Scientist: Here are the two chains.
Target, a DinB family protein from Corynebacterium: MTRDEILIEFITRAHDSLESLGEVDAATASRSPGGHPNSLAWLLWHTGRMLDIQLSKLSGQPQLWHTLELRRQLGLGELGDGMGYAHSDDEARAIQVHRAEDVRGLMSYVHACLDDVQCYALSGPDFDEVIDTSFTPPVTRGVRIVSLIDDAIQHLAQAHYAARILGSRA
Starting binder, a 66-residue minibinder: MTPAERREKLRKTAAKLATWVARNRASYSDEQIEKAKATLRSLAAKYMELGGENTDDFDIPPPGAQ

Here is the predicted structure of the unmutated complex.
Amino acid sequence: MTRDEILIEFITRAHDSLESLGEVDAATASRSPGGHPNSLAWLLWHTGRMLDIQLSKLSGQPQLWHTLELRRQLGLGELGDGMGYAHSDDEARAIQVHRAEDVRGLMSYVHACLDDVQCYALSGPDFDEVIDTSFTPPVTRGVRIVSLIDDAIQHLAQAHYAARILGSRA
Amino acid sequence: MTPAERREKLRKTAAKLATWVARNRASYSDEQIEKAKATLRSLAAKYMELGGENTDDFDIPPPGAQ
């Protein structure tokens, strides 16, 4: 099994995890799971934003968030341009969607980000090049790519847990 | 996953990669383009091993073909 085959397998699993959330209405997606401020909408938004911002830094390409005008398309305010680090509870709760098409839009955004990460990785960049010396050990491009995929899978797992809580009766 | 599902996934992966490289061509050196072509050839070989016949999706569109 080659490096490329391993990468394709991981990205496929992330796509499958996202798809297995199924149809979710906007009210459910925006509700606090068990009172926690990070809703399903927040988790999908954060996953896409993290992938998009980090890939833009690696590839030098503009973010999909901006080129597809997703803040406007999804009806998010200026908080939508961030990615949720250091969100207060109120800021996290403010990431809300109001239409079923907006939930599908967030899912399509995460899918598109995963596709672009895969394409970047398969385009043959130098995986061994150090790209960030602010960490110990320094971060190589390959480690950064693995971190993106790993963080996406972890947040999608959180989305599944949140969806189970939201399906529970109060 | 079945061999047919793996074959189709390889084709879709290659089509997206070819489109990505064409879209971002200005950011890539000739050496990087040749590495991307090598990756596409590797995917095409696996596609054909799984019974794939048409490899058109494994080609990067030429820059400014007109």
């Amino acid at each position: 099994m080659t490096r490329d085959e391993i990468l394709i397998e991981f990205i496929t699993r992330a796509h499958d995890s996202l798809e297995s959330l199924g149809e979710v209405d906007a009210a459910t997606a925006s509700r606090s799971p068990g009172g926690h401020p990070n809703s399903l909408a927040w988790l999908l938004w954060h996953t896409g934003r993290m992938l998009d911002i980090q890939l833009s830094k690696l590839s030098g390409q503009p973010q999909l968030w901006h080129t597809l005008e997703l803040r406007r398309q999804l009806g998010l305010g200026e908080l939508g341009d961030g990615m949720g680090y250091a969100h207060s509870d109120d800021e996290a709760r403010a990431i809300q969607v109001h239409r079923a098409e907006d939930v599908r839009g967030l899912m399509s955004y995460v899918h598109a980000c995963l596709d672009d990460v895969q394409c970047y990785a398969l385009s043959g960049p130098d995986f061994d090049e150090v790209i960030d010396t602010s960490f110990t050990p320094p971060v190589t491009r390959g480690v950064r790519i693995v971190s993106l995929i790993d963080d996406a899978i972890q947040h999608l797992a959180q989305a599944h847990y949140a969806a189970r809580i939201l399906g529970s009766r109060a | 996953m079945t061999p047919a599902e793996r074959r189709e996934k390889l084709r879709k992966t290659a089509a997206k990669l070819a489109t990505w490289v064409a879209r971002n061509r200005a950011s890539y050196s000739d050496e990087q383009i040749e590495k991307a072509k090598a990756t596409l050839r590797s995917l095409a070989a696996k596609y054909m091993e799984l019974g794939g016949e048409n490899t058109d999706d494994f080609d990067i569109p030429p820059p400014g073909a007109q």
Where does the binder sit?

Colleague: Its two helices lie on a mostly helical patch of the target. Helix 1 does most of the work. Lys9 hydrogen-bonds to the target's Thr12, Lys16 and Arg23 form salt bridges with Asp115 and Asp116, Leu17 packs against Cys119, Leu122 and Ser123, and Trp20 covers Ser59, Asp116, Cys119 and Tyr120. Asn24 and Ser27 hydrogen-bond to the target's Gln61, and Tyr28, just past the helix, to Ser123. Helix 2 adds Thr39 against Leu122 and a Lys46 salt bridge with Glu5. Structures and binding effects here are all model predictions, not experimental findings.

Scientist: This starting design is the baseline, then. The first design is Leu17Ile/Ala36Lys. Leu17 fills the spot by the target's Cys119, Leu122 and Ser123, and Ala36, on helix 2, just grazes Ser123. Does the pair favour predicted binding or disfavour it?

Colleague: Disfavours it, strongly, so the baseline stays. The model finds no placement it trusts, so there are no new contacts to read. Perhaps isoleucine's different shape fits less well, or lysine is too bulky beside Ser123; the pair can't say which.

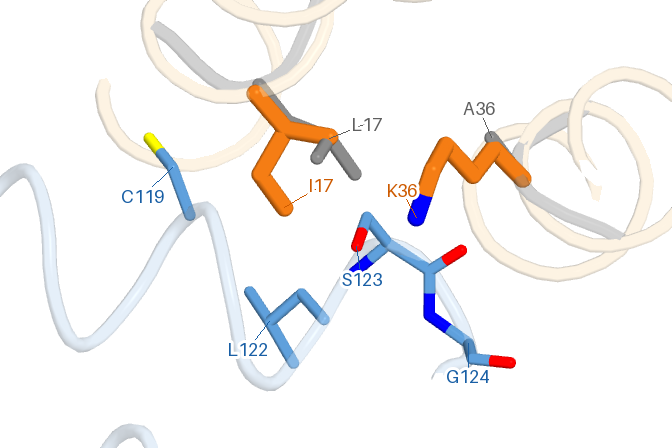
Close-up of Leu17Ile/Ala36Lys laid onto the earlier design's pose, with the old side chains gray, the new ones orange and the target's Cys119, Leu122, Ser123 and Gly124 blue. Only one of the repeated predictions is pictured each time, with dashes for its possible hydrogen bonds; a bond that most other predictions lack is treated as absent in the text.

Scientist: Next, Arg23Leu/Leu43Phe. Arg23 pairs with the target's Asp116, and Leu43, on helix 2, lightly touches Ile8. How's binding affected, by the model?

Colleague: Negatively, and the baseline stays. Again the binder has no dependable position. Leucine can't replace arginine's charge opposite Asp116, which may matter, though Leu43Phe could share the blame.

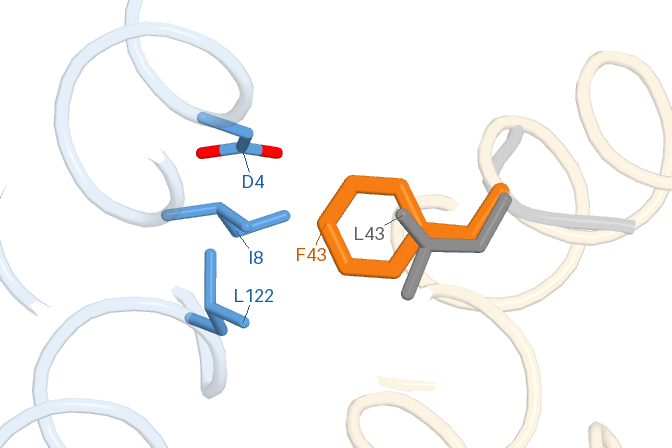
Close-up of Leu43Phe laid onto the earlier design's pose, with the target's Asp4, Ile8 and Leu122.

Scientist: Lys9Ala/Thr39Val. Lys9 hydrogen-bonds to the target's Thr12 and packs against it; Thr39 packs on Leu122. For my report, in short: what is the expected effect on binding?

Colleague: Expected to diminish it greatly; the baseline stays. The predicted pose is too uncertain to give contacts. Alanine is too short and nonpolar to keep lysine's hydrogen bond, a likely part of the loss, but the two mutations aren't separated.

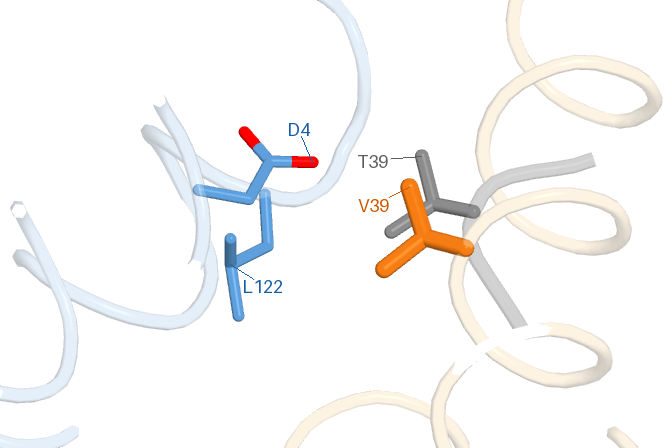
Close-up of Thr39Val, with the target's Asp4 and Leu122.

Scientist: Lys16Gln/Thr39Asp. Lys16 packs on the target's Asp115 and forms a salt bridge with it, while Thr39 rests on Leu122. Does this favour predicted binding or disfavour it?

Colleague: Disfavours it, by a wide margin, and the baseline stays. No reliable arrangement emerges. Glutamine gives up a positive charge and aspartate adds a negative one near an acidic surface, so charge is a plausible cause, from either position or both.

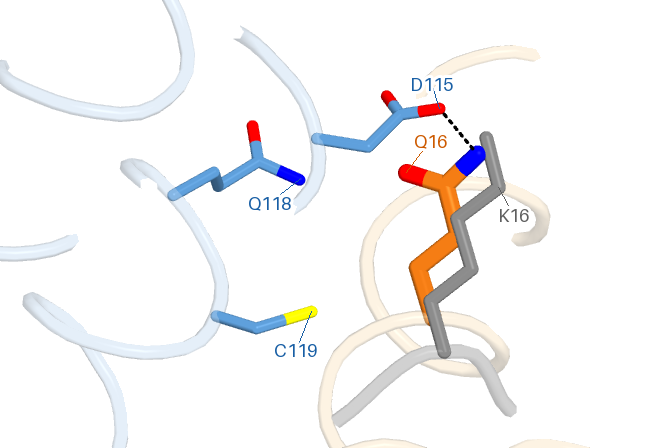
Close-up of Lys16Gln, with the target's Asp115, Gln118 and Cys119.

Scientist: Arg23Phe/Thr39Val. Arg23 has its salt bridge with the target's Asp116, and Thr39 its packing on Leu122. How's predicted binding affected?

Colleague: Negatively, and heavily; the baseline stays. The model can't fix the binder in place. Phenylalanine is large but uncharged, so it can't answer Asp116 as arginine does. That may explain some of the drop, with Thr39Val still in the mix.

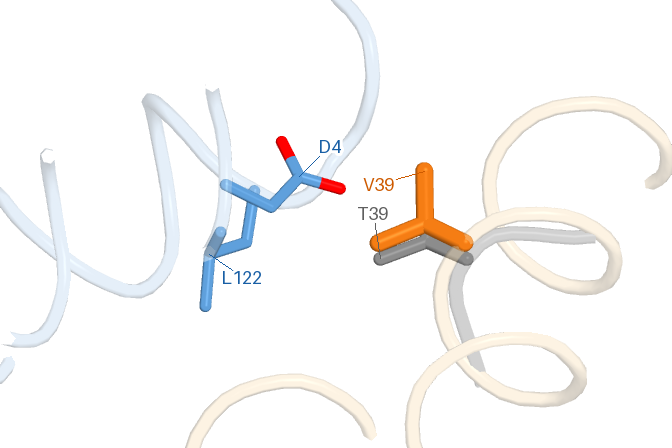
Close-up of Thr39Val laid onto the earlier design's pose, with the target's Asp4 and Leu122.

Scientist: Gln32Thr, at the start of helix 2, where Gln32 only skims the target's Ser123. What is the expected effect on binding, briefly?

Colleague: Expected to have no real effect, so the baseline stays. Thr32 skims Ser123 just the same. Elsewhere Trp20 shifts to Ser123 and leaves Ser59, Asp116 and Tyr120, Lys9 pairs with the target's Glu9, and Ser27 hydrogen-bonds to Gln61 through its backbone. A residue at the edge probably has little to lose.

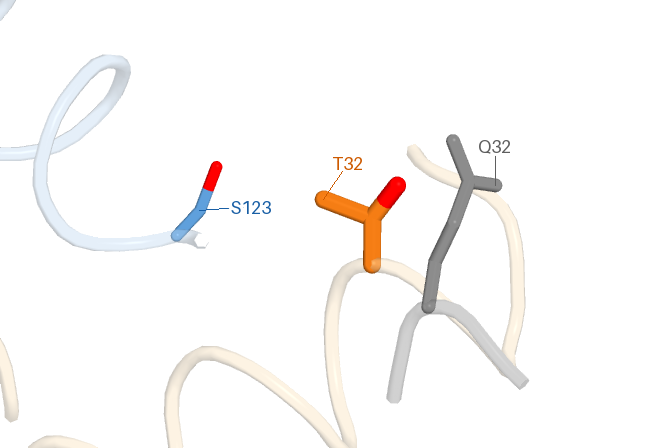
Close-up of Gln32Thr, with the target's Ser123.

Scientist: Lys35Asp, also on helix 2. Lys35 makes slight contact with the target's Gly124. Does it favour predicted binding or disfavour it?

Colleague: Disfavours it, and the baseline stays. Asp35 touches Gly124 as lightly as lysine did, so contacts don't explain the loss. Swapping positive for negative near a patch rich in acidic residues might.

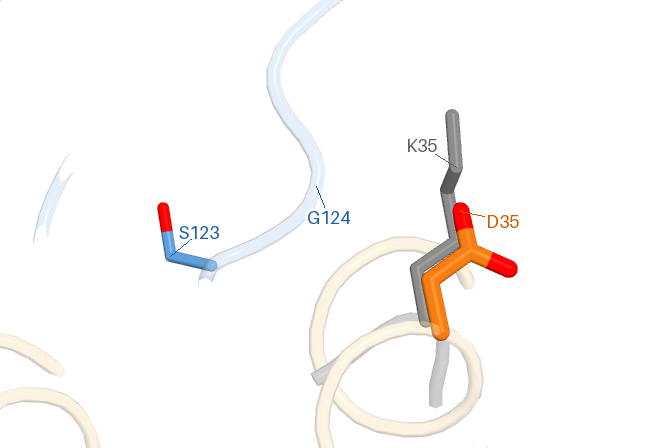
Close-up of Lys35Asp, with the target's Ser123 and Gly124.

Scientist: Lys16Phe/Leu17Val. Lys16 holds the target's Asp115 by charge and packing; Leu17 sits on Cys119, Leu122 and Ser123. How's predicted binding affected?

Colleague: Negatively, by a lot, and the baseline stays. No pose can be trusted here. Phenylalanine loses the charge facing Asp115 and valine is smaller than leucine; either could hurt, and the pair doesn't tell them apart.

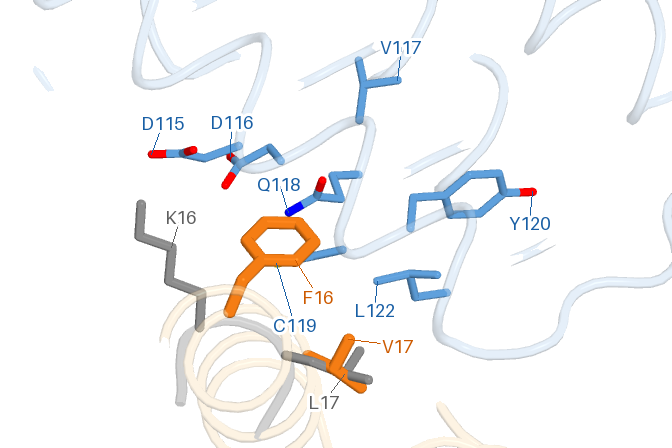
Close-up of Lys16Phe/Leu17Val laid onto the earlier design's pose, with the target's Asp115, Asp116, Val117, Gln118, Cys119, Tyr120 and Leu122.

Scientist: Thr13Ile, on helix 1. Thr13 merely brushes the target's Ile8, Gln118 and Leu122. What is the expected effect on binding, in short?

Colleague: Expected to enhance it greatly, so Thr13Ile joins the baseline. Ile13 now packs firmly on Ile8 and Gln118, and Trp20 also reaches Leu55. A larger, greasier side chain probably suits Ile8 better than threonine.

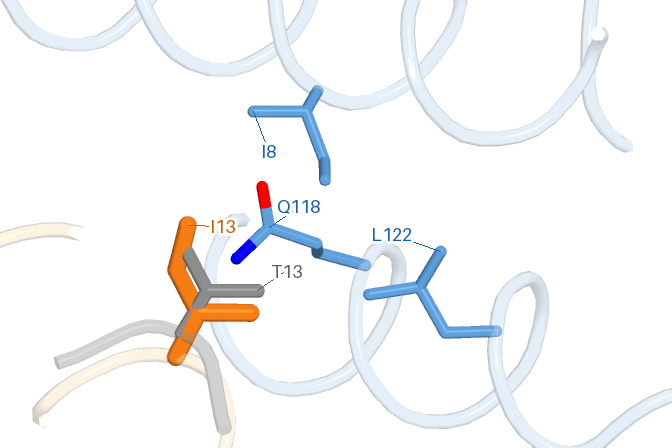
Close-up of Thr13Ile, with the target's Ile8, Gln118 and Leu122.

Scientist: On that baseline, Thr39Val by itself. Thr39's side chain now hydrogen-bonds to the backbone of the target's Leu122. Does the mutation favour predicted binding or disfavour it?

Colleague: Disfavours it; the baseline stays. Val39 packs on Leu122 but has no polar group to keep the hydrogen bond, the likeliest reason. Trp20 also loses Leu55.

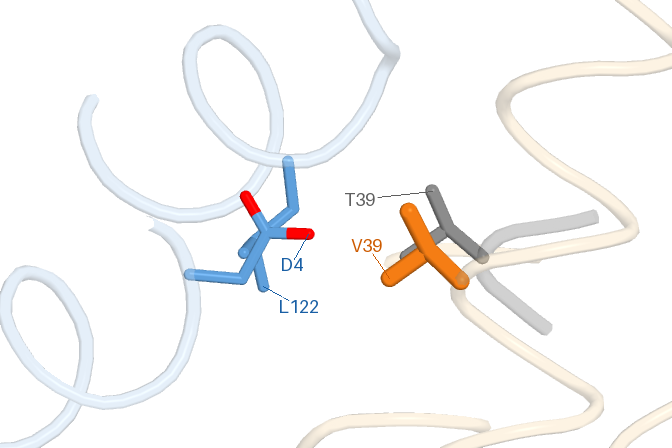
Close-up of Thr39Val, with the target's Asp4 and Leu122.

Scientist: Leu17Met alone. Leu17 packs on the target's Cys119, Leu122 and Ser123. How's predicted binding affected?

Colleague: Negatively, and the baseline stays. Met17 keeps only Leu122, and Thr39 loses its hydrogen bond to that residue's backbone. Methionine is greasy too, but more flexible, and perhaps fills this spot less neatly.

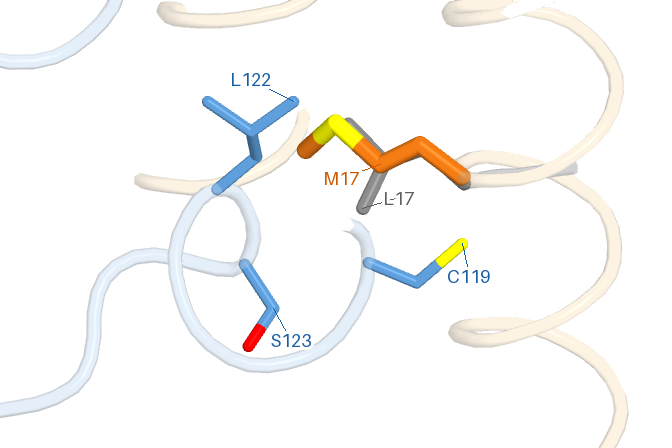
Close-up of Leu17Met, with the target's Cys119, Leu122 and Ser123.

Scientist: Trp20Tyr. Trp20, midway along helix 1, covers the target's Leu55, Ser59, Asp116, Cys119 and Tyr120. Expected effect on binding, for the report?

Colleague: Expected to enhance it, so Trp20Tyr is carried forward beside Thr13Ile. Tyr20 keeps Asp116, Cys119 and Tyr120 but drops Leu55 and Ser59. Lys35 now packs on Gly124 and Thr39 on Leu122, while Ile13 leaves Gln118, and Asn24 and Tyr28 lose their hydrogen bonds to Gln61 and Ser123. That mixed tally doesn't explain the gain; a smaller aromatic ring may simply fit better.

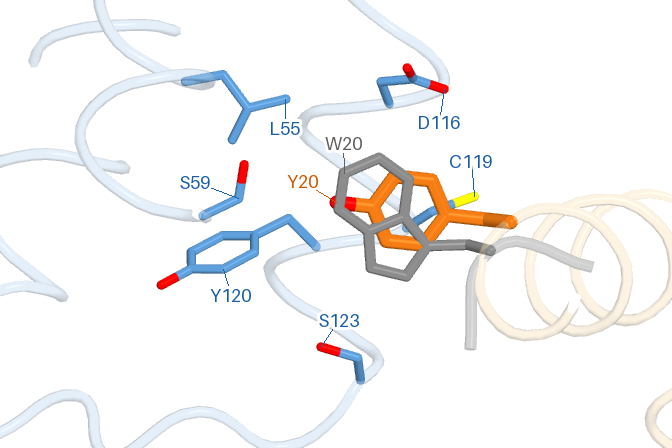
Close-up of Trp20Tyr, with the target's Leu55, Ser59, Asp116, Cys119, Tyr120 and Ser123.

Scientist: Ile13Tyr/Leu17Pro. Ile13 packs on the target's Ile8, and Leu17 on Cys119, Leu122 and Ser123. Does this favour predicted binding or disfavour it?

Colleague: Disfavours it, severely, and the baseline stays. The binder's position can't be pinned down. Proline tends to break helices, and this one sits inside helix 1, so it is a strong suspect, though Ile13Tyr isn't cleared.

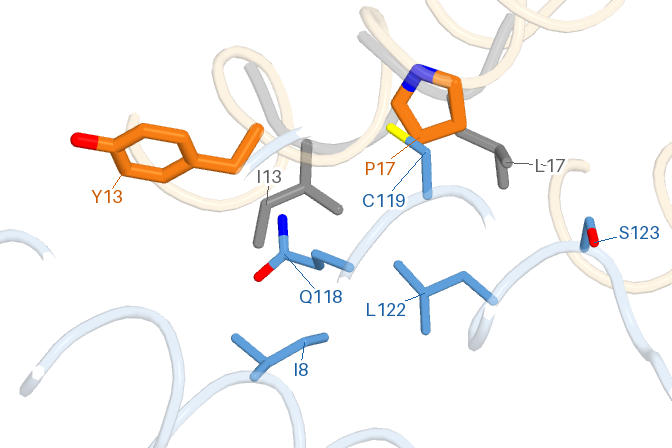
Close-up of Ile13Tyr/Leu17Pro laid onto the earlier design's pose, with the target's Ile8, Gln118, Cys119, Leu122 and Ser123.

Scientist: Tyr20Phe/Met48Arg. Tyr20 packs on the target's Asp116, Cys119 and Tyr120; Met48, late in helix 2, has no lasting contact with the target. How's predicted binding affected?

Colleague: Positively, so both mutations enter the baseline. Phe20 keeps all three neighbours, and Arg48 still meets nothing on the target. Arg23 and Asn24 gain hydrogen bonds to Gln61, and Tyr28 one to Ser123; Asn24's packing on Gln61 and Ser27's hydrogen bond to it go. Losing a hydroxyl from a packed ring may help, but the credit can't be divided.

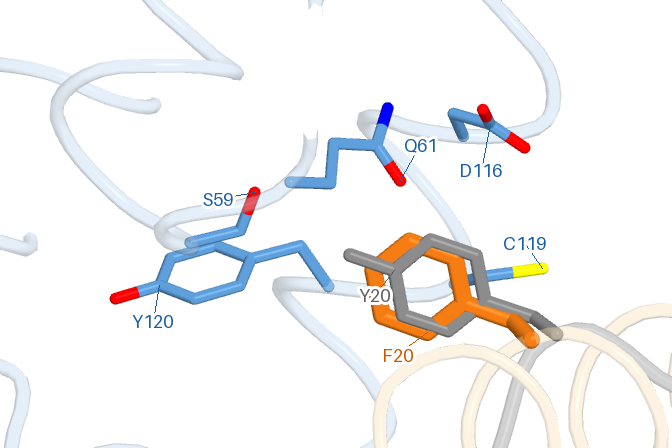
Close-up of Tyr20Phe, with the target's Ser59, Gln61, Asp116, Cys119 and Tyr120.

Scientist: Leu17Tyr/Ser27Thr. Leu17 packs on the target's Cys119, Leu122 and Ser123, and Ser27 slightly touches Ser59. What is the expected effect on binding?

Colleague: Expected to diminish it sharply; the baseline stays. Tyr17 meets the same three residues, Thr27 hydrogen-bonds to Gln61 and Asn24 packs there. But Arg23 loses its hydrogen bond to Gln61, and Tyr28 loses Ser123 altogether. Tyrosine's extra bulk may disturb its surroundings, though Ser27Thr could contribute.

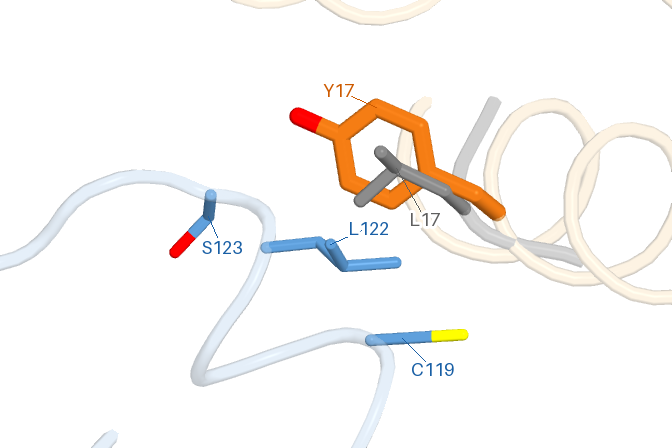
Close-up of Leu17Tyr, with the target's Cys119, Leu122 and Ser123.

Scientist: Phe20Leu alone. Phe20 lies against the target's Asp116, Cys119 and Tyr120. Does it favour predicted binding or disfavour it?

Colleague: Disfavours it, by a large margin, and the baseline stays. The model loses its grip on the pose. Leucine is greasy but has no aromatic ring, which seems to be what this position needs.

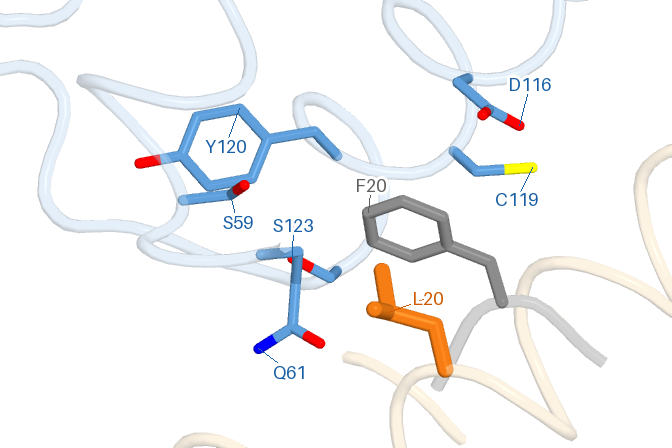
Close-up of Phe20Leu, with the target's Ser59, Gln61, Asp116, Cys119, Tyr120 and Ser123.

Scientist: Arg23Asn alone. Arg23 hydrogen-bonds to the target's Gln61 and forms a salt bridge with Asp116. How's predicted binding affected?

Colleague: Negatively, and very much so; the baseline stays. Asn23 holds on to nothing steadily, though Asn24 now packs on Gln61. Asparagine is shorter and uncharged, so it probably can't do arginine's job.

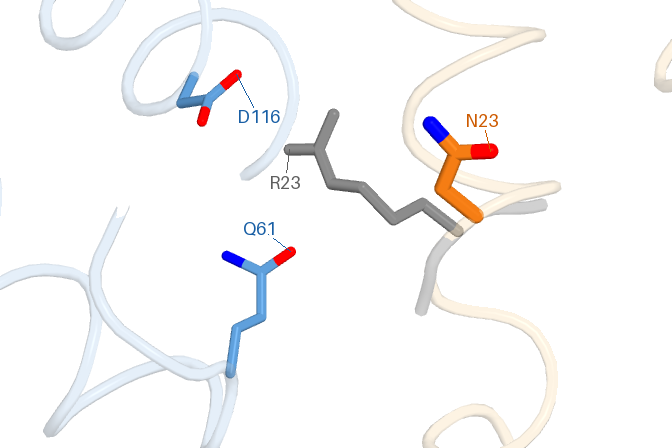
Close-up of Arg23Asn, with the target's Gln61 and Asp116.

Scientist: Leu17Asp/Phe20Leu. Leu17 covers the target's Cys119, Leu122 and Ser123; Phe20 covers Asp116, Cys119 and Tyr120. Expected effect on binding or two?

Colleague: Expected to diminish it drastically, and the baseline stays. The binder takes up a different pose: Asp17 packs on Cys119 with its negative charge near Asp116, and Leu20 just reaches Leu64 and Leu68. Like charges repel, a probable factor, but Phe20Leu is already costly alone.

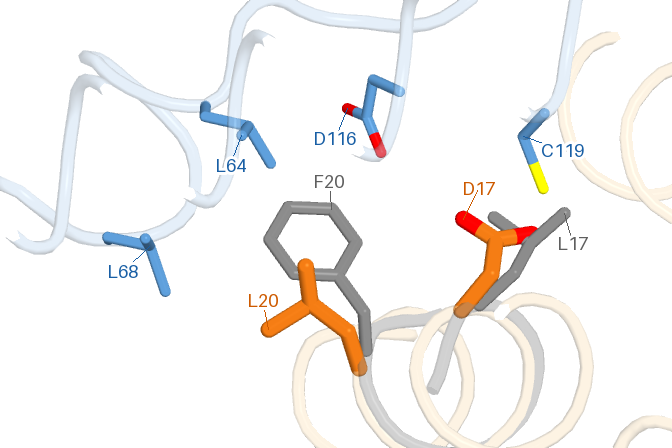
Close-up of Leu17Asp/Phe20Leu, the old binder laid onto the new pose, with the target's Leu64, Leu68, Asp116 and Cys119.

Scientist: Lys16Gln alone. Lys16 packs on the target's Asp115 and forms a salt bridge with it. Does it favour predicted binding or disfavour it?

Colleague: Neither, it seems, so the baseline keeps Lys16. Gln16 still packs on Asp115 and swaps the salt bridge for a hydrogen bond, which may be compensation enough.

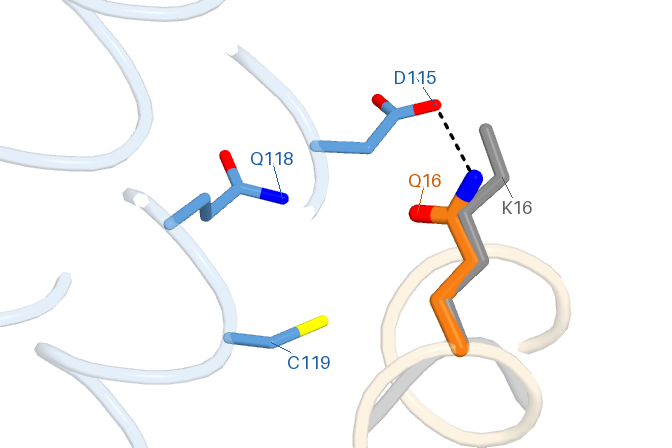
Close-up of Lys16Gln, with the target's Asp115, Gln118 and Cys119.

Scientist: Which design ends up best?

Colleague: The baseline carrying Thr13Ile, Trp20Phe and Met48Arg, predicted to bind far better than the start.
Best design: MTPAERREKLRKIAAKLATFVARNRASYSDEQIEKAKATLRSLAAKYRELGGENTDDFDIPPPGAQ

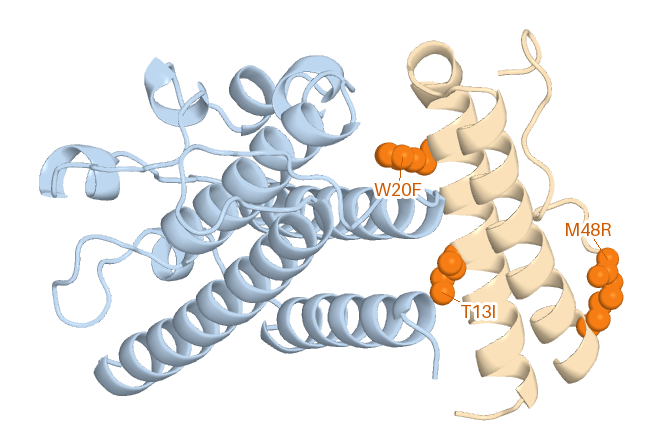
The whole final complex, with the target pale blue, the binder pale orange and the side chains that differ from the start as orange spheres.

Scientist: So what does this target want from a binder?

Colleague: The predictions favor a greasy helix face with charged and polar groups around it. Position 13 wants isoleucine, against the target's Ile8. Position 17 wants leucine: methionine alone is worse, and no pair that replaces it does well. Position 20 wants an aromatic ring, with tyrosine ahead of tryptophan; phenylalanine does better still, but arrived with Met48Arg, and leucine fails.

Around that core, keep arginine at 23 for Asp116 and Gln61, and threonine at 39, whose side chain reaches Leu122's backbone. At 16, lysine and glutamine look equal for Asp115. Lys9 probably helps through Thr12, but was changed only alongside Thr39. Lys46, facing Glu5, is untested. Position 32 tolerates change.

Avoid adding negative charge near this acidic patch: aspartate at 35 is predicted to hurt, and at 17 and 39 it appears only in failing pairs. Avoid, too, trading a polar contact for grease alone, as Thr39Val does.